User: The target is the toxin CcdB from Rhodobacterales, and the binder is a nanobody. Where do they meet?

Target: MESYKCCRAQELQHLRREARFAARQFPPVLMAKYDVFPNPSGDGFILDVQTDLLSDLNTRVVVPLLPQSSAPKAATRLNPTFEIDGRSVVMVTQFLAAVPIGILKSPIWKLDEEFEKITIAVDMLMQGF

Starting nanobody: EVQLVESGGGLVQPGGSLRLSCAASGGTLGRPVTGWFRQAPGKEREFVAAIRVSDGRTAYADSVKGRFTISADNSKNTAYLQMNSLKPEDTAVYYCAKPNPDNEYDWGQGTLVTVSS

Predicted starting complex, target first:
């Protein structure tokens, strides 16, 4: 697993914010593919790329959305850019990882209107086309 | 900066109804989720209800299912909590909440609901 901050986020999310789901967070059932979450380990965000048909799993497949200053040199189709609440980020698709659902806070943005770029990037990683 | 203003709280008899409102300014309400928490005296703040505005999905705490209904009006940038069949144990300060990009929530100031004879 790539040792980016989202992958370490499952270890960092052993940082105990007491009662996260019970007291101060919205239920996970409100999560969806293309949701954007804060990156608990640092700068940027994480993007949910897992189909909603697999919403019962205790993990989600995610991709980091990093500022260009923190991202590797981008490849055109593999690493599209997006704007999240005025912040420009790069989808670093090659850093795709599965994370426990418990490290995801409430979603703060959605990129479902960018589904074509996201699909192309994931397909580039997984299929080569 | 997003500001959330709750309204609609008050004193109501058991079995009564109230409708809470949460109006947002300085940002878009409930993108992608918004909702309500409550805090009774001496208790921890607890989740009540939430809505995903884009597709209308909702979630409720078990203690309010069937009695409370959350909705949103995008044109007014406002979320609502319809509270029916109120019980004394629903007495609490109700807070509207919205996640923000800095891994925090934006909270309203709260509106007090008192259910008492």
């Amino acid at each position: 697993m790539e040792s980016y901050k989202c992958c370490r986020a499952q270890e960092l999310q052993h940082l105990r914010r007491e009662a996260r789901f019970a007291a101060r967070q919205f239920p996970p059932v409100l999560m969806a593919k293309y949701d954007v979450f804060p990156n608990p380990s640092g700068d940027g965000f994480i993007l949910d790329v897992q189909t909603d048909l697999l919403s019962d799993l205790n993990t989600r497949v995610v991709v980091p959305l990093l500022p260009q200053s923190s991202a590797p040199k981008a490849a055109t189709r593999l690493n599209p850019t997006f704007e999240i609440d005025g912040r420009s980020v790069v989808m670093v698709t090659q850093f795709l990882a599965a994370v426990p659902i418990g490290i995801l806070k409430s979603p703060i943005w959605k990129l479902d209107e960018e589904f074509e770029k996201i699909t192309i990037a994931v397909d580039m990683l997984m299929q080569g086309f | 900066e997003v500001q959330l203003v709750e309204s609609g709280g008050g004193l109501v008899q058991p079995g009564g109804s109230l409708r809470l409102s949460c109006a947002a300014s300085g940002g878009t309400l409930g993108r992608p989720v918004t909702g309500w928490f409550r805090q009774a005296p001496g208790k921890e703040r607890e989740f009540v209800a939430a809505i995903r505005v884009s597709d209308g999905r909702t979630a409720y705490a078990d203690s309010v299912k069937g009695r409370f209904t959350i909705s949103a009006d995008n044109s007014k940038n406002t979320a609502y909590l319809q509270m029916n069949s109120l019980k004394p144990e629903d007495t609490a300060v109700y807070y509207c909440a919205k996640p923000n990009p800095d891994n925090e929530y934006d909270w309203g100031q709260g509106t007090l609901v008192t259910v008492s004879s």

Reply: The site combines the target's stretch from Ala22 to Asp35, including Phe26, Pro27 and Leu30, with its Lys105 to Lys110 segment and a patch around Phe45, Ile84 and Arg87. All structures and outcomes here are computed, with no experimental confirmation. Numbering is sequential along each chain and follows no antibody scheme.

User: The first step is Arg57Lys, in the binder's CDR2. What happens?

Reply: Arg57 hydrogen-bonds to the backbone of target Val29 and Met31. Lysine is predicted to destabilize the complex greatly, so the starting design remains the incumbent, the best so far and the basis for the next mutation. No reliable pose emerges. Charge alone probably cannot replace arginine's broad, hydrogen-donating guanidinium group.

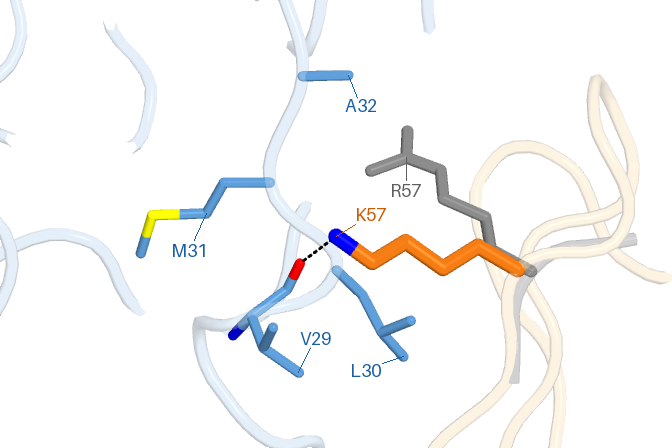
Arg57Lys, with the old side chain gray, the new one orange, and target Val29, Leu30, Met31 and Ala32 blue. The close-ups each come from a single predicted structure, whose polar contacts are dashed; the description keeps to bonds found in a majority of the models.

User: And the same exchange nearby, Arg52Lys?

Reply: This CDR2 arginine forms a salt bridge with target Asp35 and a hydrogen bond to the Leu30 backbone. Strong destabilization is predicted, and the incumbent stays. The nanobody cannot be placed with confidence, perhaps because lysine's single amine cannot serve both partners.

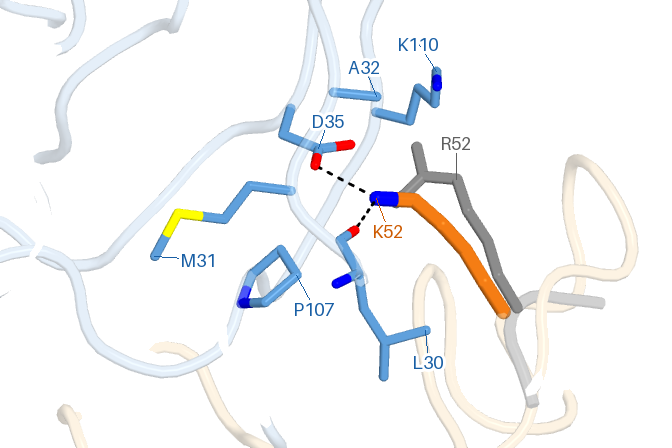
Arg52Lys beside target Leu30, Asp35 and Lys110.

User: What does Ala59Leu do?

Reply: Ala59, in CDR2, rests against target Pro27 and Leu30. Predicted stability is essentially unchanged, so alanine is kept. Leucine adds target Val29, while binder Gly30 gains a backbone hydrogen bond with target Lys110 and binder Arg31 a salt bridge with target Asp85. Binder Tyr105 loses its packing against target Arg24. The extra contacts bring no evident benefit.

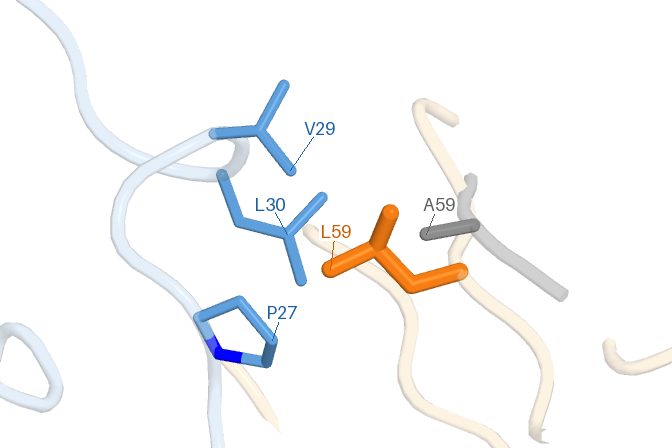
Ala59Leu with target Pro27, Val29 and Leu30.

User: How about Arg57Phe?

Reply: This replaces the arginine bonded to the target's Val29 and Met31 backbone with an aromatic ring. It is predicted to destabilize the complex severely and is dropped. There is no dependable pose, plausibly because phenylalanine has no side-chain donor for those bonds.

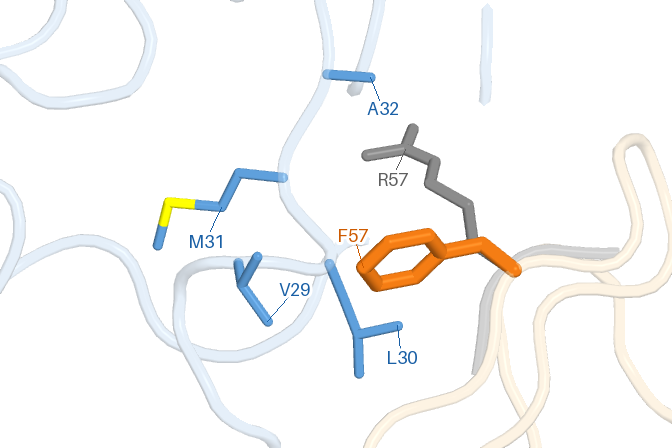
Arg57Phe near target Val29, Leu30 and Met31.

User: What about Pro99Arg, in CDR3?

Reply: Pro99 lies against target Phe26 and Ser106. The prediction is a much less stable complex, so proline stays. The variant's placement is uncertain. A long, charged side chain may fit poorly beside the target's aromatic ring, and the loop may also need proline's rigidity.

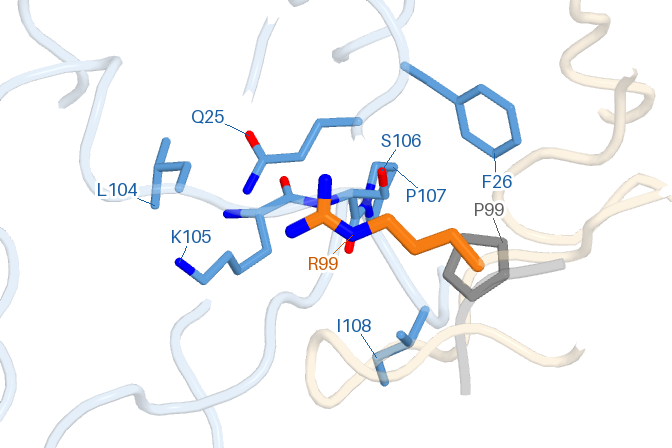
Pro99Arg laid onto the earlier design's pose, with target Phe26, Ser106 and Ile108.

User: And Thr34Val, in CDR1?

Reply: Thr34 only grazes target Phe26. Valine is predicted to stabilize the complex, and this variant becomes the incumbent. Val34 is just as marginal a contact, but binder Arg31 gains a backbone hydrogen bond with target Trp109, and binder Phe47 reaches target Ala23. Target Arg24 loses both its closeness to the like-charged binder Arg45 and its backbone bond with binder Tyr105, while binder Pro32 leaves target Ile108. Swapping a hydroxyl for a methyl may act indirectly, through the nanobody's own packing.

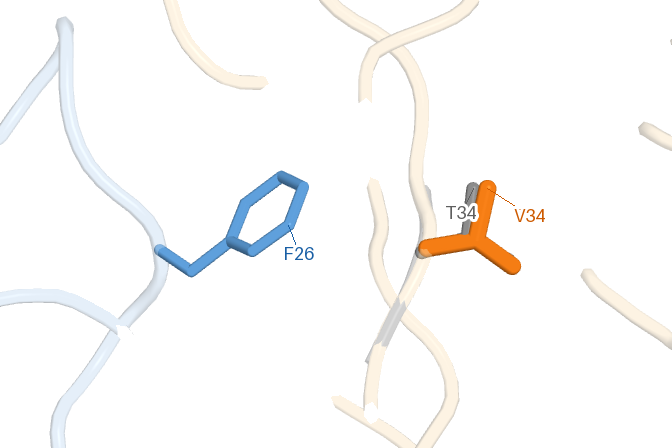
Thr34Val and target Phe26.

User: Next door, what does Val33Arg do?

Reply: Val33 nestles among target Phe26, Leu30 and Pro107. Arginine is predicted to destabilize the complex sharply and is not kept. No trustworthy pose results, probably because this nonpolar cluster offers neither room nor a partner for a buried charge.

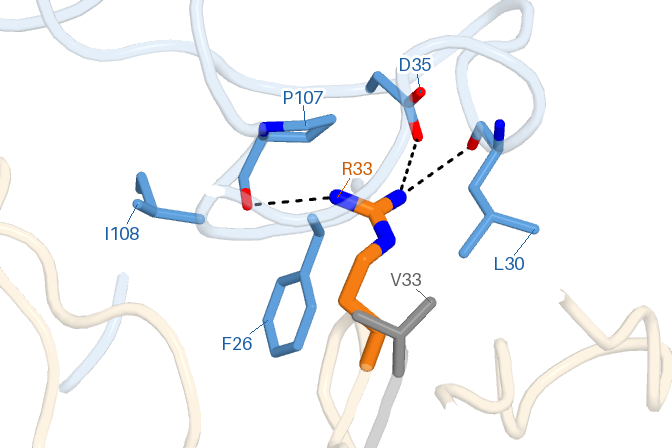
Val33Arg among target Phe26, Leu30 and Pro107.

User: What follows from Arg52Pro?

Reply: In the incumbent, Arg52 touches target Leu30, bonds to its backbone and pairs with Asp35. A large loss of stability is predicted, so arginine remains. The binding geometry is unresolved. Proline can supply neither polar interaction and may also distort CDR2.

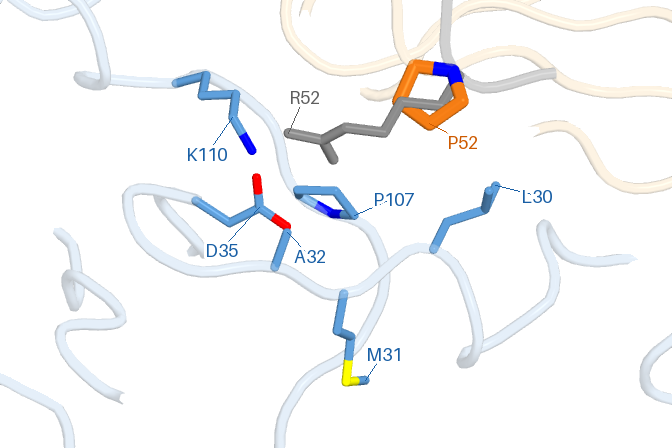
Arg52Pro with target Leu30, Asp35 and Pro107.

User: And a small polar residue, with Arg57Ser?

Reply: Arg57 still bonds to the backbone of target Val29 and Met31. Serine is predicted to destabilize the complex, though less drastically than lysine or phenylalanine, and is set aside. It just brushes target Leu30 and seems too short to reach arginine's partners.

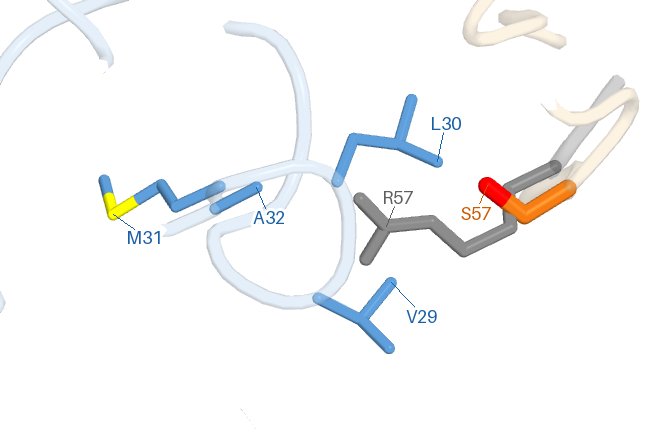
Arg57Ser alongside target Val29, Leu30 and Met31.

User: What about Ala97Tyr, at the base of CDR3?

Reply: Ala97 makes only glancing contact with target Phe26. The complex is predicted to be less stable with tyrosine, so the incumbent holds. The ring reaches target Pro27, and binder Pro32 regains target Ile108. However, binder Val33 loses target Leu30, and binder Phe37 loses target Arg24 and Gln25. The added bulk may push these surfaces apart.

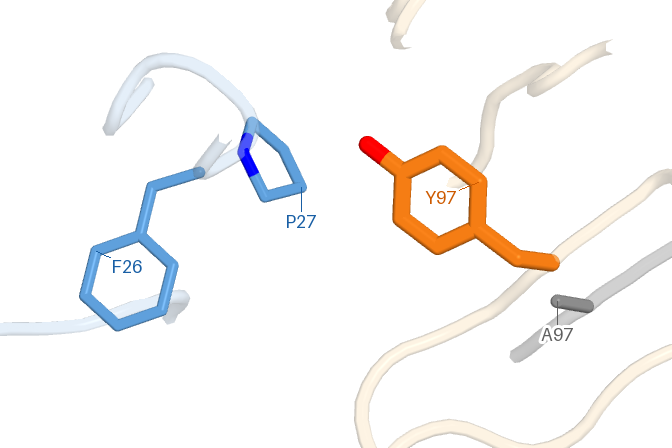
Ala97Tyr near target Phe26 and Pro27.

User: How does Ala59Leu fare now that Val34 is present?

Reply: Ala59 again sits against target Pro27 and Leu30. This time leucine is predicted to destabilize the complex, and alanine stays. Leu59 touches target Pro27 and Val29 but misses Leu30. Binder Phe47 loses target Ala23, while binder Pro101 gains target Ile108. The two attempts suggest that tolerance for a larger residue here depends on the surrounding sequence.

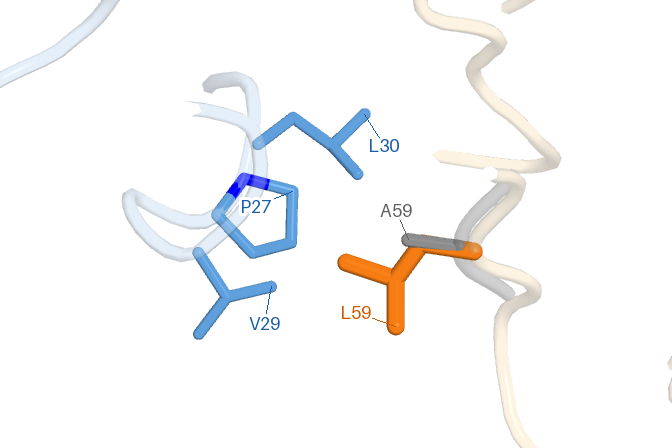
Ala59Leu beside target Pro27, Val29 and Leu30.

User: What does Pro32Gln do in CDR1?

Reply: Pro32 leans on target Pro107 and Trp109. Glutamine is predicted to be heavily destabilizing and is discarded. With no convincing pose, the reason is tentative, but a flexible polar amide is probably a poor match for those rings.

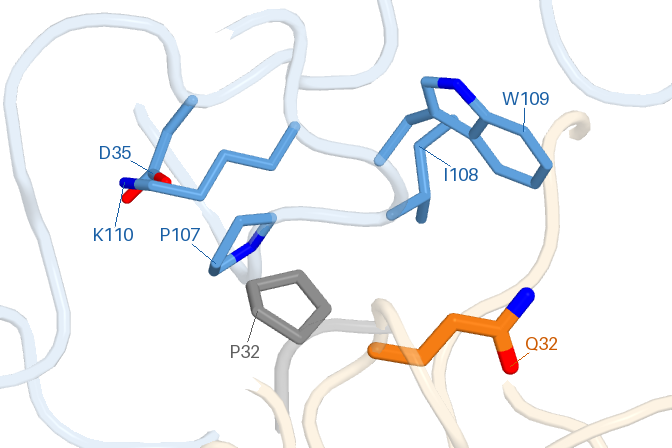
Pro32Gln with target Pro107, Ile108 and Trp109.

User: And Pro101Phe in CDR3?

Reply: Pro101 contacts target Phe45. The mutation is predicted to stabilize the complex and joins Thr34Val in the incumbent. Phenylalanine keeps that contact and extends to target Ile84, Asp85, Arg87 and Ile108, while binder Pro32 also meets Ile108 again. The ring likely fills a partly hydrophobic patch that proline covers incompletely.

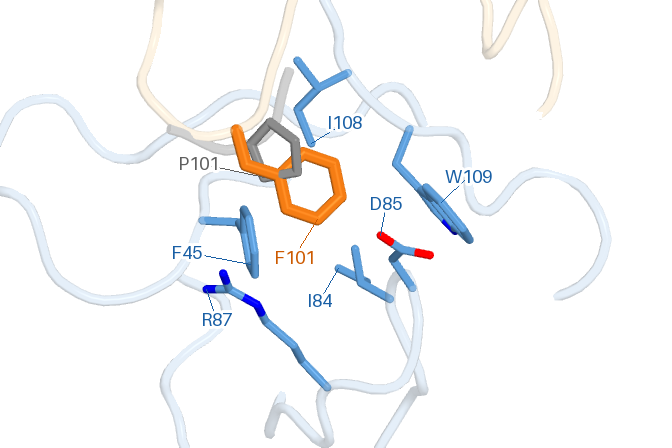
Pro101Phe among target Phe45, Ile84, Asp85, Arg87 and Ile108.

User: What happens with Arg31Lys?

Reply: Arg31, in CDR1, lies against target Trp109, and their backbones share a hydrogen bond. Lysine is predicted to leave stability about the same, so the incumbent is retained. Both interactions persist, presumably because neither requires a guanidinium group.

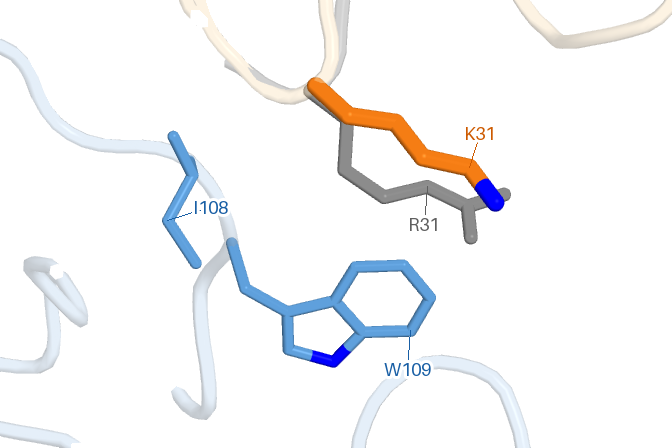
Arg31Lys next to target Ile108 and Trp109.

User: How about Ala50Pro?

Reply: Ala50, in CDR2, touches target Phe26. Proline is predicted neither to stabilize nor to destabilize the complex appreciably, and is not carried forward. It adds target Pro27 and Leu30, but binder Ala59 loses those same partners. Binder Glu46 gains target Ala23 as binder Pro32 loses target Ile108. The packing appears merely to be redistributed.

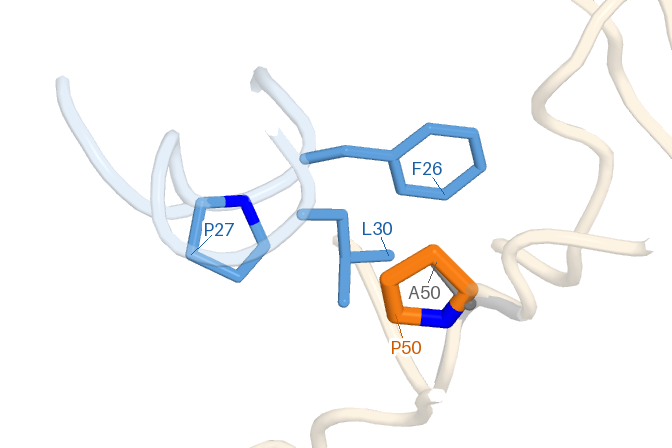
Ala50Pro with target Phe26, Pro27 and Leu30.

User: And Arg57Leu?

Reply: Arginine's partners remain the backbone of target Val29 and Met31. Predicted stability falls steeply, leaving the incumbent in place. Leucine rests on target Leu30 but cannot form those hydrogen bonds. Binder Arg52 also loses its salt bridge to target Asp35, binder Val33 its contact with target Pro107, and binder Arg31 its backbone bond with target Trp109. This suggests that Arg57 helps position the wider interface.

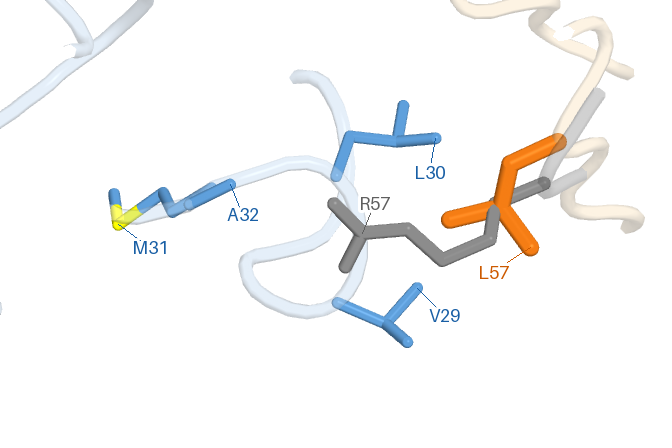
Arg57Leu near target Val29, Leu30 and Met31.

User: What does Pro32Val do?

Reply: Pro32 now contacts target Pro107, Ile108 and Trp109. Valine is predicted to stabilize the complex and enters the incumbent. It keeps those partners and adds target Lys110. In CDR3, Pro99 reaches target Ile108, while Asn103 gains a backbone hydrogen bond and Glu104 a salt bridge, both with target Lys105. Binder Arg31 and Arg57 lose their hydrogen bonds to target Trp109 and Met31, respectively. Compact nonpolar residues seem to suit this spot, unlike glutamine, and valine may let the loops settle differently.

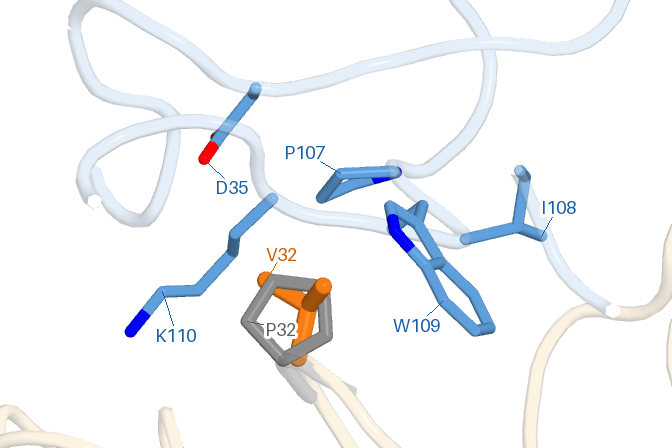
Pro32Val against target Pro107, Ile108, Trp109 and Lys110.

User: Which design is best overall?

Reply: The one carrying Pro32Val/Thr34Val/Pro101Phe. Together these mutations are predicted to stabilize the complex greatly relative to the start, and the interface is modelled with confidence.

Final nanobody: EVQLVESGGGLVQPGGSLRLSCAASGGTLGRVVVGWFRQAPGKEREFVAAIRVSDGRTAYADSVKGRFTISADNSKNTAYLQMNSLKPEDTAVYYCAKPNFDNEYDWGQGTLVTVSS

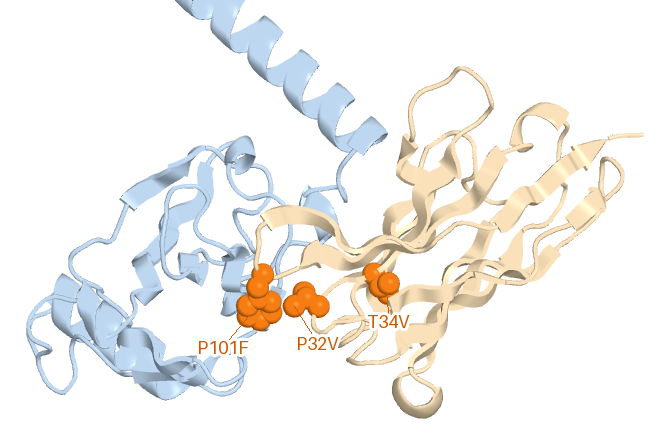
The whole final complex, with the target pale blue, the binder pale orange, and the side chains changed by Pro32Val/Thr34Val/Pro101Phe as orange spheres.

User: So what does this target want from a binder?

Reply: The predictions favor a nonpolar core around target Phe26, supplied by binder Val33, Phe37, Phe47, Ala50, Pro99 and Tyr105. They also favor a compact hydrophobic residue at binder position 32, against target Pro107 to Lys110, and an aromatic ring at 101, over target Phe45, Ile84 and Ile108. Valine is preferred to threonine at binder position 34, although its direct contacts do not explain why.

Among polar residues, they favor arginine at binder position 52, for target Asp35 and the Leu30 backbone, and at 57. Every replacement tried at 57 lowers predicted stability, even though that arginine is no longer a clear contact in the final model. Lysine substitutes at neither position, though it is tolerated at binder position 31.

The predictions argue against long charged side chains at binder positions 33 and 99, a polar amide at 32, and extra bulk at 59 or 97, where new contacts come with losses elsewhere.